User: The target is an SDR family oxidoreductase from Pseudomonadota: MSDLSGKVFIVTGGESGIGQAIAMRAVRDGANIVIAGINTEGLDDTVASVSDLAGNCVAIPTDVTEPDQVKAMVDGTLQKFGRIDGAVANAGAFVKQTSFAEMSLDDWNRVVAVNLTGVFLTLQATLKILLKQGEGGSLLATGSSTAIRPIPGMIPYTSSKGGVHQLMRALAIELAEDKIRCNTIVPGVTRTQALMVGGPEYAARGLKYVPMDELVEPEELAALVSFALSDEAPHMTGTMLKVDAGRTSG

The starting design is a 66-residue minibinder: MSAFEELAERRKQADEAVDAFDRDQRDLLIAYLEYFSQHGSGGRPIDPHDIALAVLSGDYDPVFNR

Computed backbone of the complex, before any changes:
Amino acid sequence: MSDLSGKVFIVTGGESGIGQAIAMRAVRDGANIVIAGINTEGLDDTVASVSDLAGNCVAIPTDVTEPDQVKAMVDGTLQKFGRIDGAVANAGAFVKQTSFAEMSLDDWNRVVAVNLTGVFLTLQATLKILLKQGEGGSLLATGSSTAIRPIPGMIPYTSSKGGVHQLMRALAIELAEDKIRCNTIVPGVTRTQALMVGGPEYAARGLKYVPMDELVEPEELAALVSFALSDEAPHMTGTMLKVDAGRTSG
Amino acid sequence: MSAFEELAERRKQADEAVDAFDRDQRDLLIAYLEYFSQHGSGGRPIDPHDIALAVLSGDYDPVFNR
């Protein structure tokens, strides 16, 4: 269990999936969390799920592709909690598998806008506050196994996530003297509510070529993120934090 | 055939398909499962067997909604 008491973080894509698990664990560890996303019902569910925990959680509906909304998210965080200590840029988008020769520019732009430009906007807006405060910070972004182990037909997703991986490495170098750490989380197939229809064991059956042949648990990802956000990891920067049951090692 | 039996048959079909997938189909299945498990599907749970059947048919078009 990490100590995040008094710290303030923004989590984009916090309405469901691993973003929700990250927010829940950080609040349990004492953090003040702003969750951002476009699904307001999911955001409200996340806020309700942590109401009895040590920290606090509020929702600010935000489309990460819209600079004015990202600015409002950061301003709202400051209004509510008076500071920012970091962010988890977790919002993402996917696109239909399509050959490189036939994919449309519109689909390319949609994926890049959410997965790369949205990460840039979230991290840049957060960074401006961290630099003003002059007290360091922790920035995380969600990468993808497909940026490490590419597959046919997913080039916009792979490219955007590859960009995120390199963005975080470059930021880590640039921000080292400011004591602002920058890391990438790379999750595998995770036991979230999104997969509970049909039972999680059936999802695992489809994964027989993942070396551990098991689903990742949301709590193990969330624990690693809490540690990465905490003061217990002061020199962990520029790294890739894979929890993928061995998917990208073979 | 009852709704229970239709579901069981569809899941059996998906399991048999996965056993016969080539490398690209398996990688695609895993990538879809990773994405949906990590981000959700517009507020609707997804049966992984339906994802496998979509990979088999080549007809799957995941919806990116705002």

What is the site like?

Advisor: It is mostly target loops, including those around S16, F94, I151 and V189, plus helical stretches such as the one bearing Y202 and R205. All structures and binding outcomes here are computed, not measured. The starting binder, our first parent, has no reliable pose, so its contacts are unknown.

User: What does E34Q+R66Q do, in the binder's second helix and at its C-terminus?

Advisor: It is predicted to bind worse. Both charges become neutral amides, but there is still no dependable pose to show why that matters.

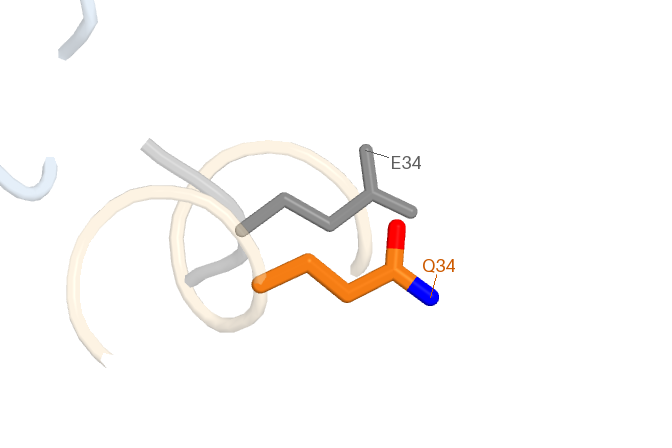
E34Q, with the old binder laid onto the new pose and no target residue near enough to draw; close-ups show old side chains gray, new ones orange and target residues blue. Only one of the repeated predictions is pictured each time, with dashes for its possible hydrogen bonds; a bond that most other predictions lack is treated as absent in the text.

User: And R26I+P48A, in the second and third helices?

Advisor: The predicted effect is negative. This variant also lacks a settled position, leaving the cause unknown.

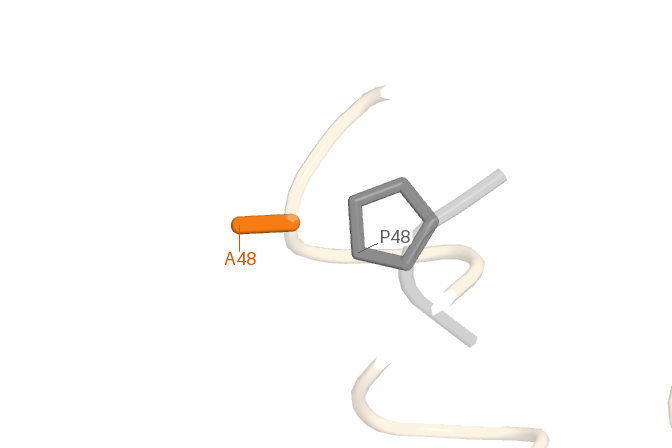
P48A, with the old binder overlaid on the new pose and no target residue close enough to show.

User: How about R11Q+G43A, in the first helix and a loop?

Advisor: That pair is predicted to be harmful, again without trustworthy contacts to interpret.

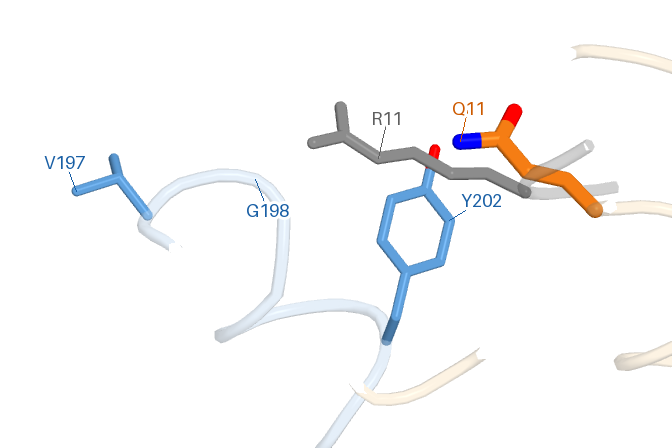
R11Q beside the target's V197, G198 and Y202.

User: What about F36L+P45W, shrinking a second-helix residue and enlarging a loop residue?

Advisor: It is predicted to be deleterious, and the pose stays uncertain. The starting design remains the parent.

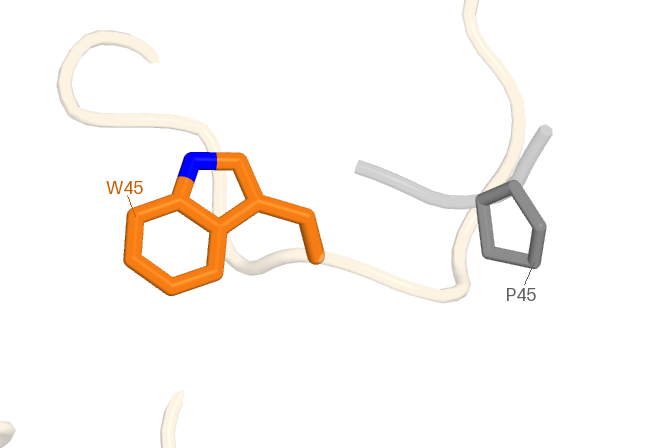
P45W, with the old binder superimposed on the new pose and no target residue within drawing range.

User: A31E+Y60E puts acids in the second helix and the tail. What happens?

Advisor: It is predicted to be roughly neutral and is not kept. Since neither design docks convincingly, this says little about whether glutamate suits either position.

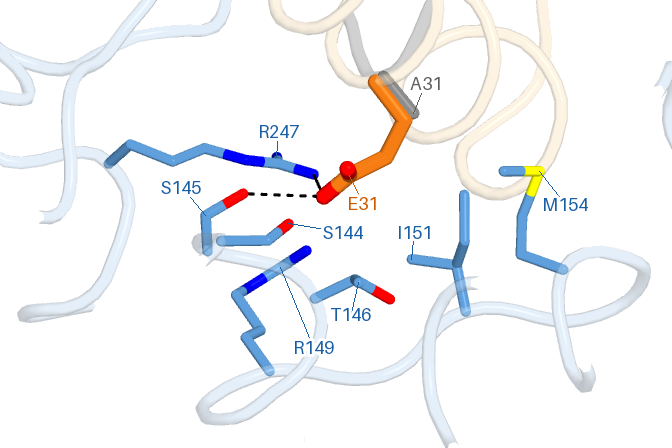
A31E among the target's S144, S145, T146, R149, I151, M154 and R247.

User: What does L29F+I46V do, in the second helix and the following loop?

Advisor: It is predicted to bind better and becomes the parent, now with a credible pose. F29 lies against the target's G206, and the backbone of V46 hydrogen-bonds to that of the target's A194. Glycine has no side chain, so it plausibly leaves room for a flat ring. The V46 bond needs no particular side chain, and neither change is tested alone.

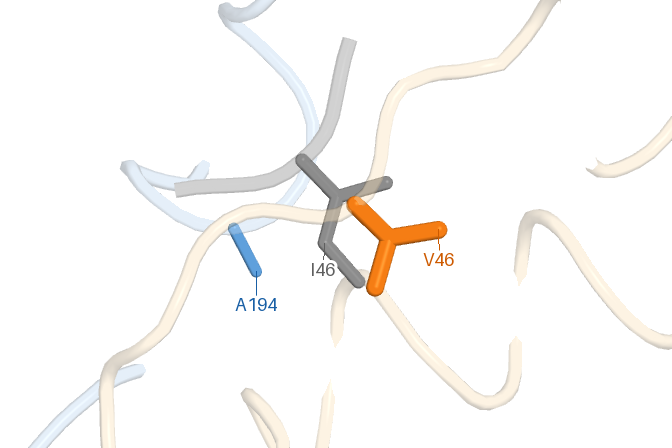
I46V next to the target's A194.

User: What about D47P+Y60R? What do those residues touch?

Advisor: Both are in loops, D47 against the target's V197 and Y60 against its K96 and Q97. The variant is predicted to bind far worse, and the pose becomes unreliable. Arginine may be repelled by K96, while proline may strain the backbone beside the V46 hydrogen bond.

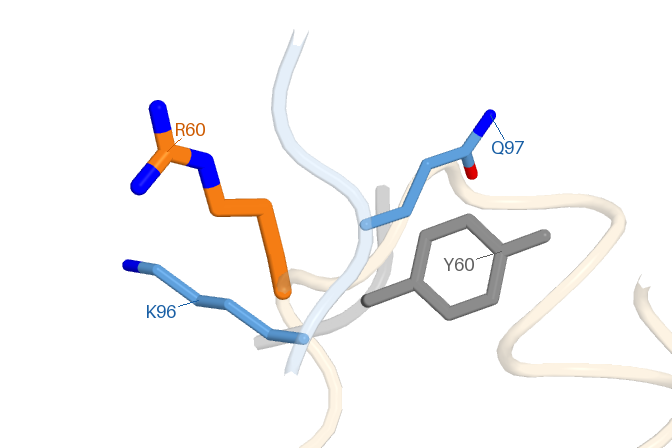
Y60R with the target's K96 and Q97.

User: And R11I+R66Q?

Advisor: R11 only grazes the target's V197 and G198, and R66 has no lasting contact. The predicted effect is strongly negative, with no dependable pose left. Such sparse contacts do not explain it.

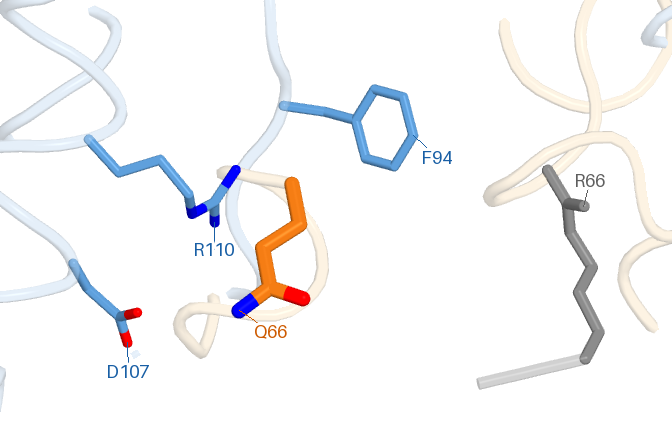
R66Q, with the variant laid onto the earlier design's pose, shown with the target's F94, D107 and R110.

User: How does G40A+D61E fare?

Advisor: In the binder's loops, G40 brushes the target's A194 and D61 forms a salt bridge with its K96. The modelled interface deteriorates. Yet A40 rests on A194 and E61 keeps the bridge, so the contacts offer no explanation. Alanine might restrict a turn that needs glycine's flexibility.

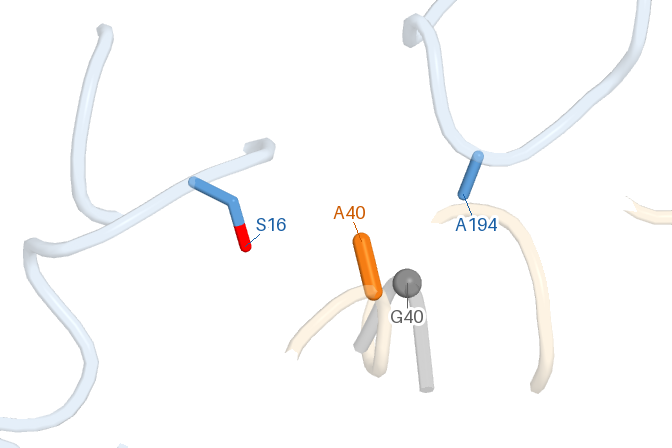
G40A near the target's S16 and A194.

User: What about F29M+A31S?

Advisor: F29 covers the target's G206, and A31 nestles against its I151 and M154. The pair is predicted to be very harmful, and the binder loses its defined placement. Giving up the flat ring or putting a hydroxyl against a greasy patch could each be responsible.

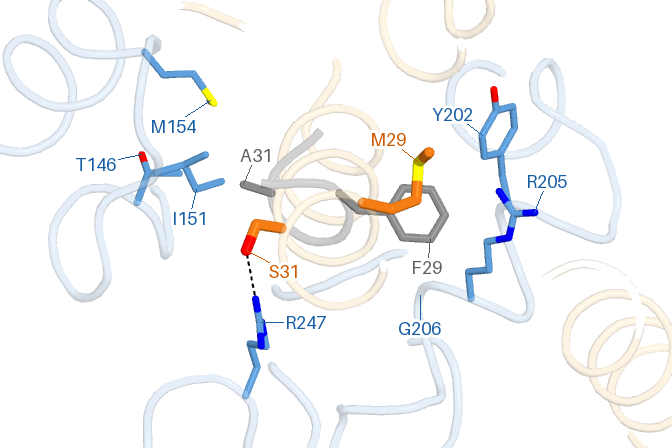
A31S and F29M with the target's T146, I151, M154, Y202, R205, G206 and R247.

User: What does R23Y+R26V+H39F do to the second helix's contacts?

Advisor: In the parent, R23 has no steady partner, R26 leans on the target's Y209, and H39 touches the target's G92 and hydrogen-bonds to its Y157. The round is predicted to be about neutral, so the parent stays.

On the target, Y23 hydrogen-bonds to R149 and meets Y209, while V26 touches K208 and Y209. F39 gives up the Y157 bond but contacts N90 and G92, with a backbone bond to S16. Elsewhere, the binder's V18 and Y35 gain contacts while its L28 and Y32 lose some. The gains and losses may simply cancel.

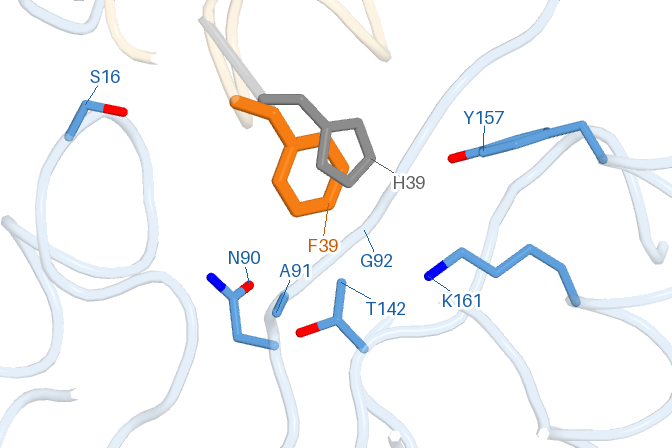
H39F amid the target's S16, N90, A91, G92, T142, Y157 and K161.

User: And R11Y+L33I+E34F?

Advisor: R11 skims the target's V197 and G198. L33 sits on the target's V189, and E34 touches its G188 and hydrogen-bonds to its S145. This variant is predicted to bind much worse and has no reliable pose. Phenylalanine cannot make the S145 bond and may crowd that spot, though either other change could contribute.

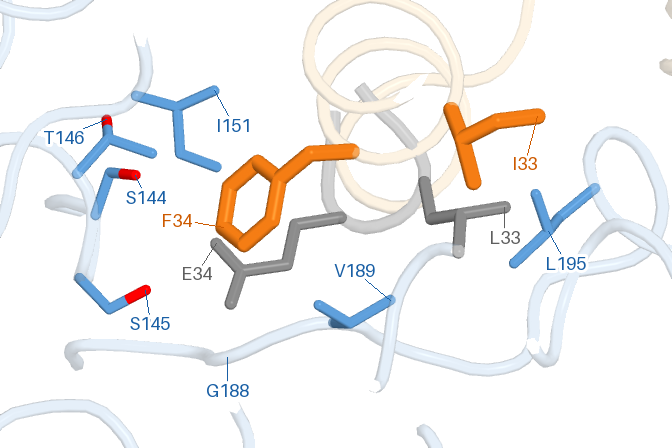
E34F and L33I with the target's S144, S145, T146, I151, G188, V189 and L195.

User: What happens with A31V+L56K+R66Q?

Advisor: A31 touches the target's I151 and M154, while L56, in the third helix, and R66 have no stable contacts. The modelled interface improves greatly, and this becomes the parent.

V31 now meets the target's F94, T146 and I151. The binder's V18 gains the target's Y202, and its Y35 touches the target's G92 and hydrogen-bonds to that backbone, although binder Y32 stops packing against target Q97. K56 and Q66 still have no steady partners. Fuller filling of a hydrophobic pocket by valine is the likeliest reason, but it is not isolated.

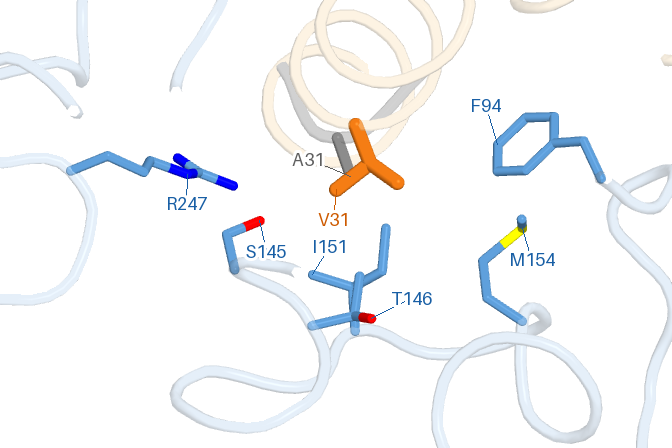
A31V with the target's F94, S145, T146, I151, M154 and R247.

User: What about Q13E+V31L?

Advisor: Q13, in the first helix, has no regular contact, and V31 sits against the target's F94, T146 and I151. The pair is predicted to be beneficial and is carried forward.

L31 keeps those neighbors and adds the target's M154, while E13 stays unengaged. Binder I30 reaches target L207 and binder Y60 hydrogen-bonds to target Q97, though binder P45 leaves target A194. Leucine probably fills the pocket better and also favors helices more than valine does, but E13 could help indirectly.

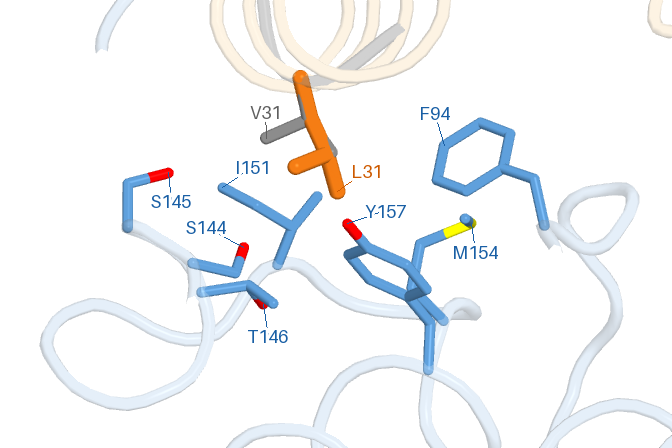
V31L surrounded by the target's F94, S144, S145, T146, I151, M154 and Y157.

User: And D27E+Y32D, in the second helix?

Advisor: D27 forms salt bridges with the target's R149 and R247 and touches its I151. Y32 lies on the target's F94 and M154 and hydrogen-bonds to the backbone of its V95 and Q97. The changes are predicted to be severely deleterious, leaving no credible pose. Aspartate probably cannot replace the ring's packing or reach, and it brings charge to a nonpolar surface. The longer E27 may also fit the arginines less well.

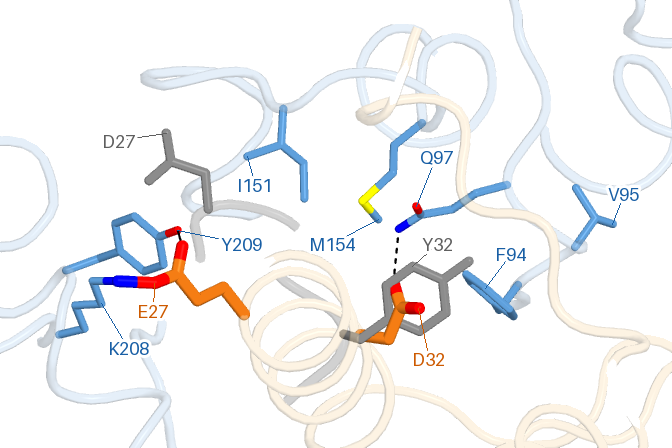
Y32D and D27E with the target's F94, V95, Q97, I151, M154, K208 and Y209.

User: Which design comes out best overall?

Advisor: The round 14 design, which is the start plus Q13E+L29F+A31L+I46V+L56K+R66Q. It has a confident modelled interface and is predicted to bind far better than the start.

Its sequence is: MSAFEELAERRKEADEAVDAFDRDQRDLFILYLEYFSQHGSGGRPVDPHDIALAVKSGDYDPVFNQ

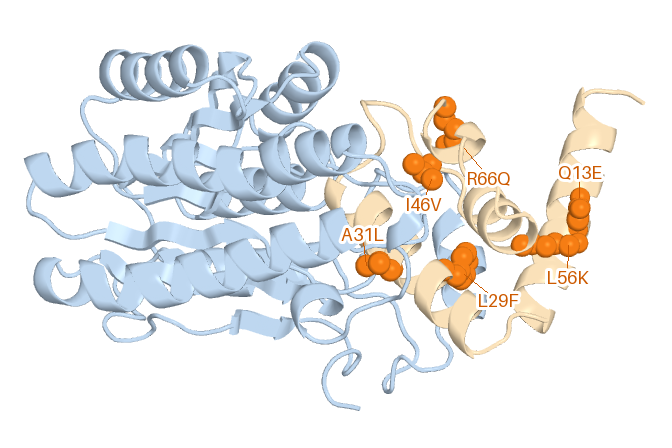
The final complex, with the target pale blue, the binder pale orange and side chains that differ from the start as orange spheres.

User: So what does this target want from a binder?

Advisor: The predictions favor an interface carried by the binder's second helix. Position 31 appears best served by a sizeable aliphatic residue, leucine among those tried, against the target's F94, T146, I151 and M154. Aromatics suit position 29, over target G206, and positions 32, 35 and 36, around target F94. Binder I30 and L33 add hydrophobic packing on target L207 and V189, respectively.

Polar groups are favored where they find partners: binder D27 with target R149 and R247, binder E34 with target S145, and binder D15 and D19 with target R205. The binder's Q38 and V46 hydrogen-bond to target backbone, while its Y60 and D61 hold the target's Q97 and K96.

The predictions argue against small polar residues at binder positions 31 and 32, losing the ring at 29, a bulky nonpolar residue at 34, proline at 47 and positive charge at 60. Every variant replacing binder R11 is also predicted to bind worse, for unclear reasons. Since all these changes come in combinations, each preference remains an inference.